Substitutions in a minibinder against a Listeria transcriptional regulator

The starting design was a helical minibinder of 86 residues that sat against its target, a transcriptional regulator from Listeria, mainly through its fourth and fifth helices. All structures and binding effects were computed, and none has been tested experimentally.

Target sequence: MQVLVLPENKDINYIKTVHEVKRFFADFERFRMITGLSKKPHLLRNGFLEEPQFEPVAFSARHNKEVILEARWLVEKYTEMLNQMDDLYRTILMECYVERKQDVAVMMDLPYEIAQFKRIKKRAVLELATLMGILVRK

Starting design: PTRAERRKERERLVSEVLEAAPEAREGRVSDELVDRIVDRLSGQTERDIAIALLHVLRQKYGFSAEQALSASARVLKRLREVRAAQ

This is the structural model for those sequences.
Amino acid sequence: MQVLVLPENKDINYIKTVHEVKRFFADFERFRMITGLSKKPHLLRNGFLEEPQFEPVAFSARHNKEVILEARWLVEKYTEMLNQMDDLYRTILMECYVERKQDVAVMMDLPYEIAQFKRIKKRAVLELATLMGILVRK
Amino acid sequence: PTRAERRKERERLVSEVLEAAPEAREGRVSDELVDRIVDRLSGQTERDIAIALLHVLRQKYGFSAEQALSASARVLKRLREVRAAQ
């Protein structure tokens, strides 16, 4: 009987994990729009995402009230979870996946060379994926 | 079990319940389906349940953001009712 032995060192499917991280940010942005917030979460000068502030639900928005309230709850939870991350990781992920800047543009404000930046970015992706429960294994 | 194994298990449980519910392929979530999801995932946090539901409904069942949010809200409301009764 032939036995396939998988490597022990926590084989991560990085490409699929990046797809899940992109999906996470797309959904986060969509949920923010449903609540009436701006699409993109705002990084404050202190490095934390701004806590969401919701206007009272207008009477005219009633047909989506349950959806709006659930979206508010999720936006609050996602903001809290992102704010638990390392400040550098949060900044890199926001620049890359929310602002959609190319790596070289993100690097201009950082003291890292390309190889080091790519290692830090990978670590940031994996930390977010672990935090959100969206890590993909091989 | 690791965190990754627990996540995979949550998504597997959600998928199994949905596969047994023909209404899910039409974008509908019956009260019976809500109850089965609550039963299978009752030991999980609301956050983990909501994330697993959203992932499966959006990725595998093509639910819109609004449909998936509505389903999540109904599941979490039912879960809170069940927990309050304990």

On binder helix 4, Glu46 and Ala50 lay against target Trp73, Ile51 against Tyr78 and Met81, and Leu54 against Phe31 and Leu74. Binder Arg58 formed a salt bridge with target Asp27, near Arg23 and Arg30. On helix 5, Leu69 nestled among target Phe31, Val67, Glu70 and Ala71, while binder Ser72 and Ala73 met Glu70 and binder Leu76 met Trp73. Each mutant was compared with the current lead, initially this design.

The mutant p.Arg58His + p.Gln59Asn ranked far lower. It replaced the arginine paired with target Asp27 and shortened a glutamine that grazed target Glu20 and Arg23. No reliable binding arrangement emerged, and the two effects could not be separated.

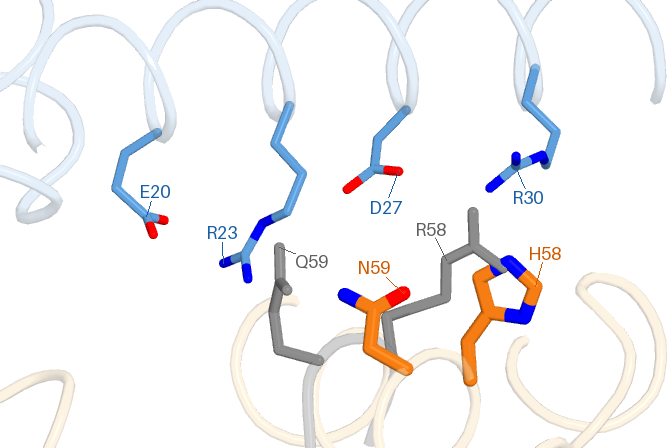
Binder p.Arg58His + p.Gln59Asn (old side chains gray, new orange) with target Glu20, Arg23, Asp27 and Arg30 (blue). Dashes in these pictures mark polar contacts in a single prediction; the discussion ignores those that don't recur across predictions.

With p.Arg58Trp, predicted binding was greatly reduced. The complex could not be modeled with confidence, but a bulky, neutral indole cannot form a salt bridge with target Asp27, which probably contributed.

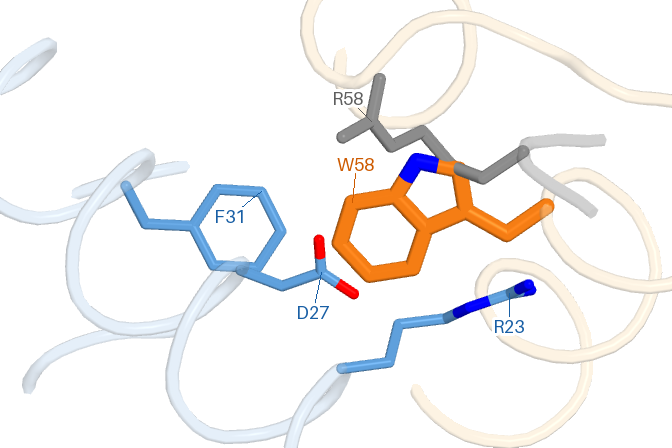
Binder p.Arg58Trp with target Arg23, Asp27 and Phe31.

The substitution p.Arg3Pro left predicted binding essentially unchanged and was not kept. This helix 1 position lost its marginal contact with target Leu131, while binder Glu66 and Lys77 gained contacts with target Arg30 and Glu66, respectively.

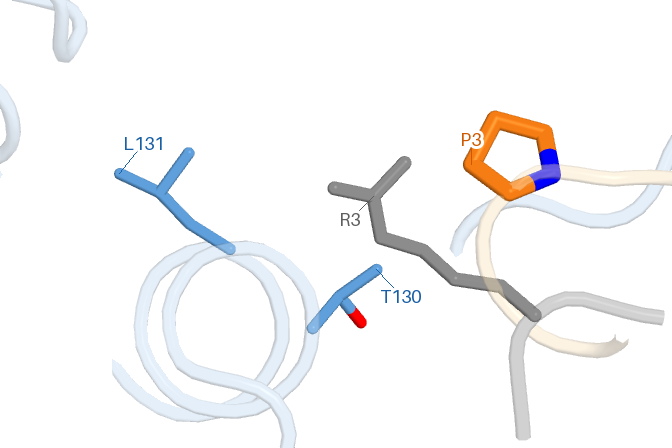
Binder p.Arg3Pro with target Thr130 and Leu131.

For p.Ala73Arg, computed binding went down sharply. The alanine had rested against target Glu70, and the mutant's placement was uncertain. Although arginine complements that charge, the site may have had room only for a small side chain.

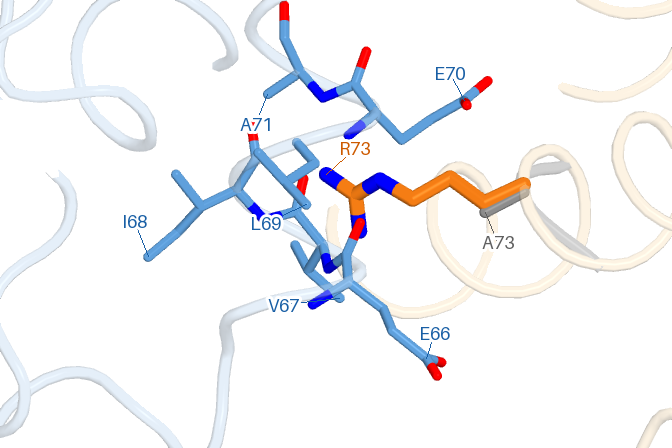
Binder p.Ala73Arg, overlaid on the earlier pose, with target Glu66, Val67 and Glu70.

The pair p.Ala4Trp + p.Arg58Glu was inferior by the score. Binder Ala4 had no stable target contact, and the mutant gave no dependable pose. Glutamate at position 58 might repel target Asp27, but its effect was not isolated.

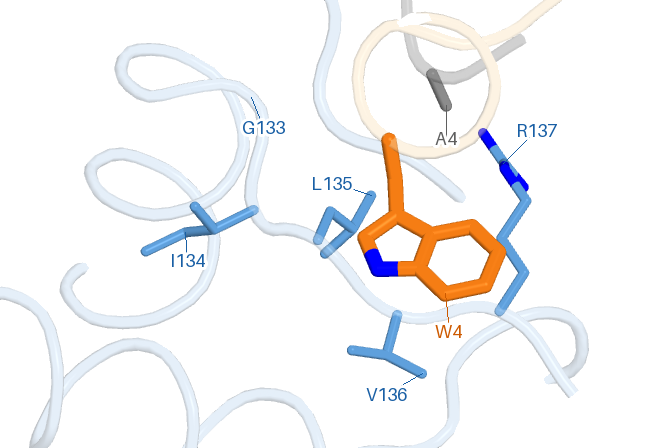
Binder p.Ala4Trp with target Gly133 through Arg137.

The substitution p.Ala65Phe was predicted to diminish binding severely. Alanine had fitted against target Arg30, where a phenyl ring plausibly caused crowding, although the new complex was too uncertain to show this.

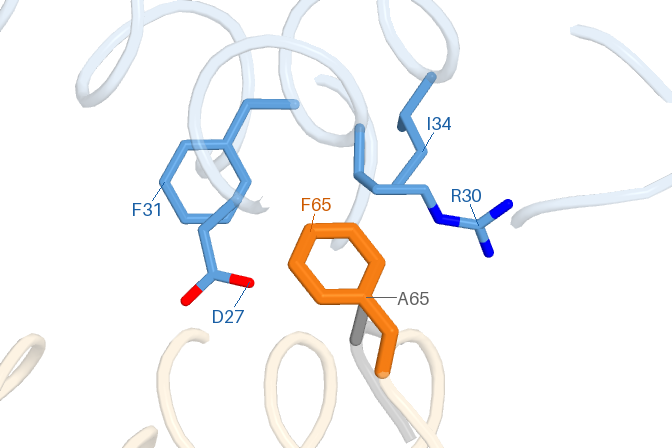
Binder p.Ala65Phe with target Asp27, Arg30, Phe31 and Ile34.

The mutant p.Arg58Lys ranked lower. Lysine preserved the salt bridge to target Asp27, so positive charge alone appeared insufficient. Arginine's longer reach and broader hydrogen-bonding group may have suited this aspartate better.

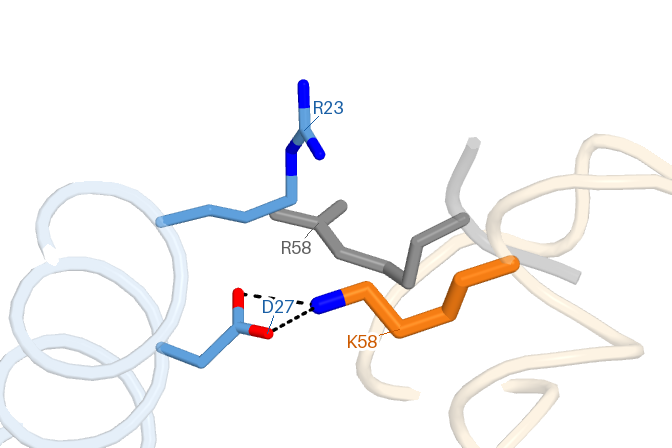
Binder p.Arg58Lys with target Arg23 and Asp27.

The substitution p.Leu76Arg was predicted to boost binding greatly, and this mutant became the current lead. Leucine had contacted only target Trp73. Arginine retained that contact and also lay along target Glu70, forming a salt bridge with it. The gain probably came from one side chain serving both an aromatic and an acidic neighbor.

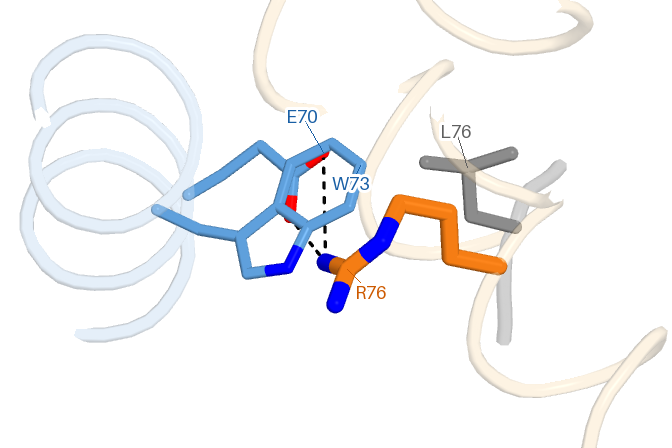
Binder p.Leu76Arg with target Glu70 and Trp73.

On this background, p.Arg47Met ranked about level and was not carried forward. The helix 4 arginine had touched target Lys77 and Met81, whereas methionine reached Trp73, Leu74, Lys77 and Tyr78. Helix 1 also gained contacts, but binder Ile51 lost target Tyr78 and Met81, and binder Ala65 lost Phe31, suggesting an even trade.

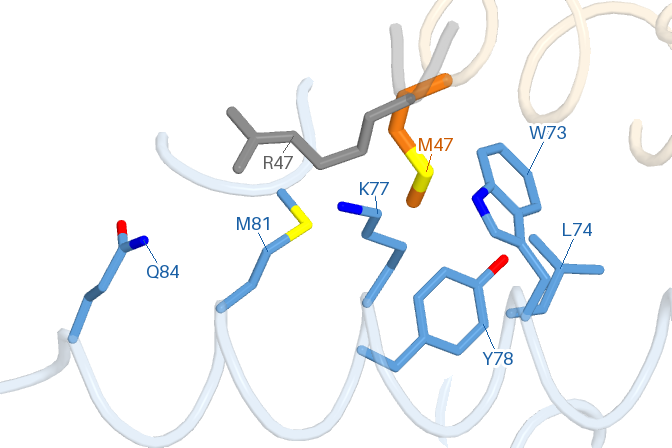
Binder p.Arg47Met with target Trp73, Leu74, Lys77, Tyr78 and Met81.

With p.Arg76Ile, computed binding went down steeply. The short, branched isoleucine only brushed target Glu70, giving up the salt bridge and the Trp73 contact. The binder shifted, and its Ile51 moved from target Tyr78 and Met81 to Trp73, consistent with Arg76 having anchored the pose.

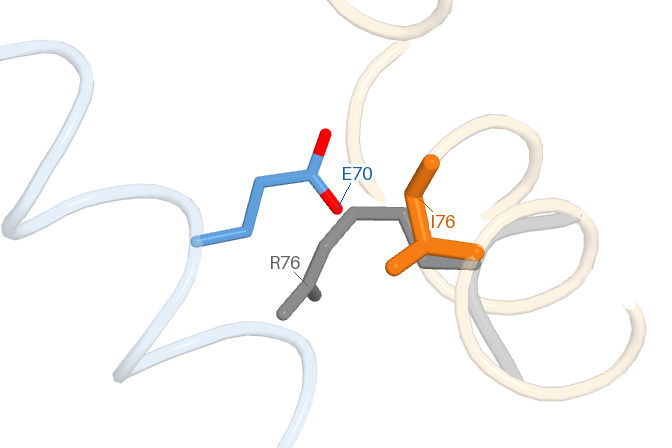
Binder p.Arg76Ile with target Glu70, the old binder overlaid on the new pose.

The mutant p.Ile51Tyr + p.Ser72Arg was far inferior by the score. Isoleucine had packed against target Tyr78 and Met81, and serine had hydrogen-bonded to target Glu70. Either larger replacement could have crowded the interface, but no trustworthy pose was available to tell.

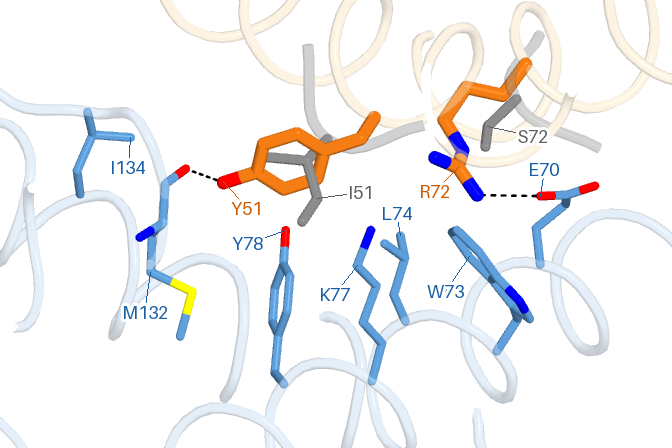
Binder p.Ile51Tyr + p.Ser72Arg with target Glu70, Trp73, Leu74 and Tyr78.

After p.Ala4Phe, predicted binding was about the same, and the current lead stood. Unlike alanine, the ring reached target Leu135 and Arg137, but this peripheral packing apparently added little.

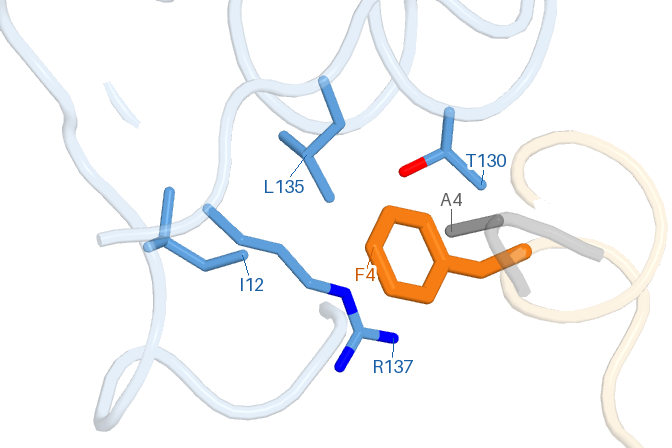
Binder p.Ala4Phe with target Ile12, Thr130, Leu135 and Arg137.

The mutant p.Ala50Met was comparable by the score and was not retained. Both side chains lay against target Trp73, so the extra length was accommodated without finding a new partner.

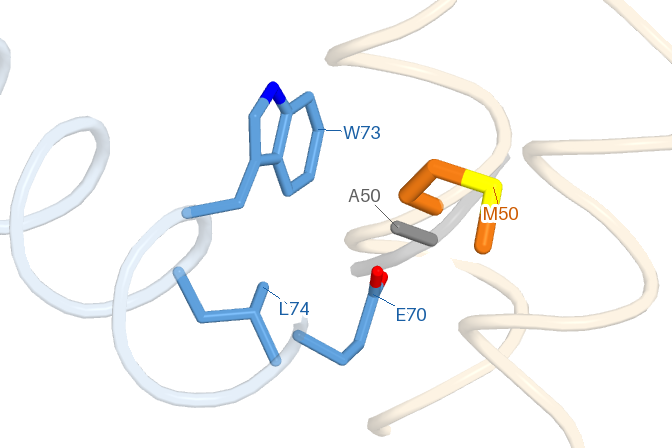
Binder p.Ala50Met with target Glu70, Trp73 and Leu74.

With p.Arg74Lys, computed binding held steady, and arginine stayed. Either basic residue only skimmed target Glu66, suggesting little involvement in the interface.

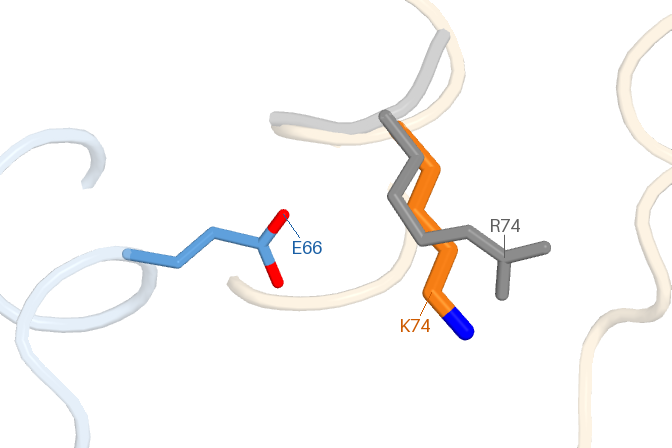
Binder p.Arg74Lys with target Glu66.

The mutant p.Arg76Lys ranked alongside the current lead without replacing it. Lysine kept both the salt bridge to target Glu70 and the contact with Trp73. Taken with leucine and isoleucine, this suggested that position 76 needed a long, positively charged side chain, with either kind serving.

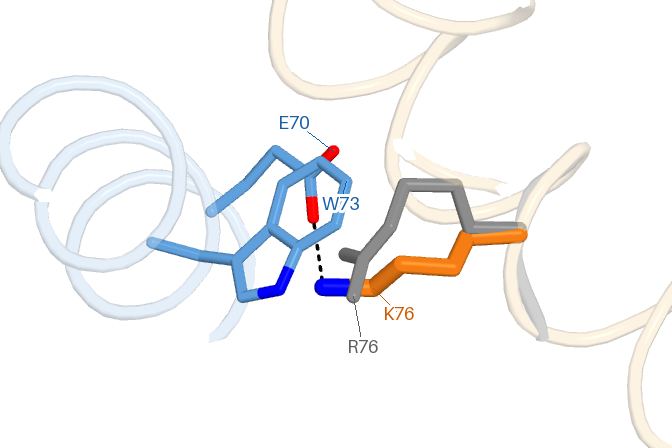
Binder p.Arg76Lys with target Glu70 and Trp73.

For p.Arg3Trp + p.Glu46Trp, predicted binding was strongly reduced. Binder Trp3 reached target Met81, Leu131 and Met132, and binder Trp46 met Trp73 as glutamate had. However, binder Ile51 lost target Tyr78 and binder Arg76 lost Trp73. The added bulk may have displaced more useful contacts, though neither substitution was tested alone.

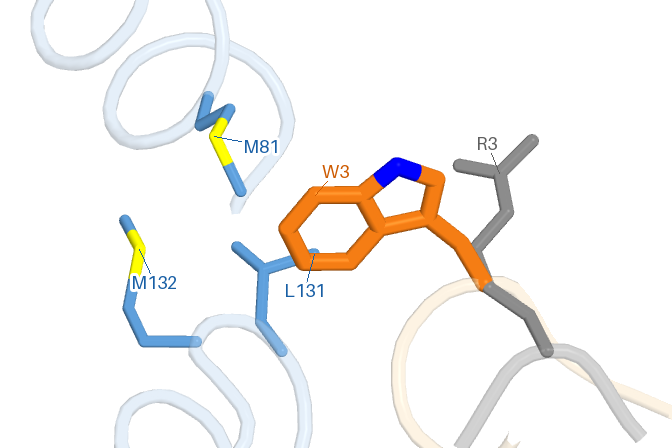
Binder p.Arg3Trp with target Met81, Leu131 and Met132, the old binder overlaid on the new pose.

The mutant p.Glu11Leu + p.Leu54Val ranked higher and became the current lead. Position 11 made only glancing contact with target Gly133 before and after. The smaller Val54 kept target Phe31 but lost Leu74, while binder His55 gained contact with target Glu20. Helix 4 may have settled more favorably, but the contacts did not clearly explain the gain, and neither substitution could be credited alone.

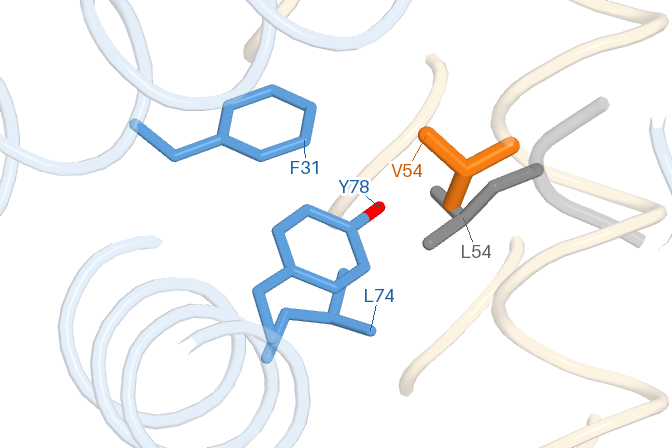
Binder p.Leu54Val with target Phe31, Leu74 and Tyr78.

With p.Arg3Ile + p.Arg47Thr, predicted binding was effectively unchanged, and the pair was not kept. Position 3 had no persistent target contact in either form, and threonine retained target Lys77 but not Met81. Binder Val54 gained target Leu74 as binder Arg7 lost Thr130, changes that may have balanced.

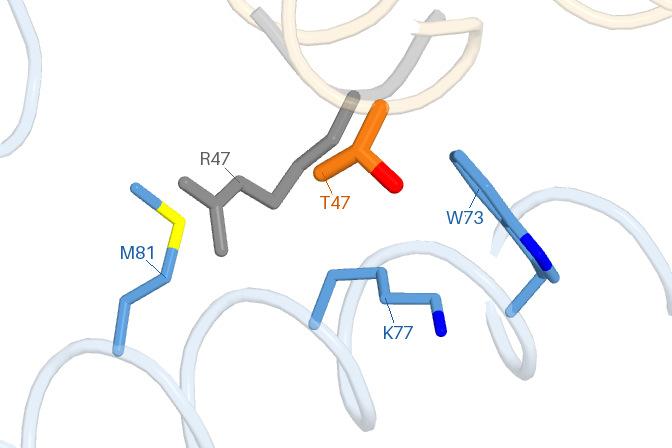
Binder p.Arg47Thr with target Trp73, Lys77 and Met81.

The best design overall carried p.Glu11Leu + p.Leu54Val + p.Leu76Arg. It ranked far higher than the start, and its interface was predicted with confidence.

Final design: PTRAERRKERLRLVSEVLEAAPEAREGRVSDELVDRIVDRLSGQTERDIAIALVHVLRQKYGFSAEQALSASARVRKRLREVRAAQ

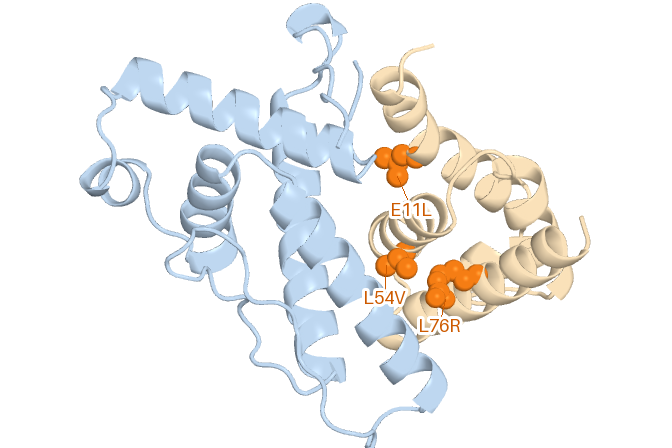
The final complex, with the target pale blue, the binder pale orange and side chains differing from the start as orange spheres.

The predictions favored a nonpolar core flanked by basic residues facing the target's acids. In that core, binder Ile51 met target Tyr78 and Met81, while binder Val54 and Leu69 shared target Phe31, although valine's benefit was seen only together with Leu11. Binder position 76 did best with arginine or lysine spanning target Glu70 and Trp73, and position 58 with arginine against target Asp27. Polar contacts completed the modeled interface, with binder His55 and Gln59 hydrogen-bonding to target Glu20, binder Ser72 to target Glu70, and binder Glu66 pairing with target Arg30.

The predictions also favored keeping alanine at binder positions 65 and 73, whereas the changes tried singly at positions 3, 4, 47, 50 and 74 made little difference. They argued against replacing Arg58, placing an uncharged aliphatic residue at position 76, or adding bulky pairs at positions 51 and 72 or 3 and 46.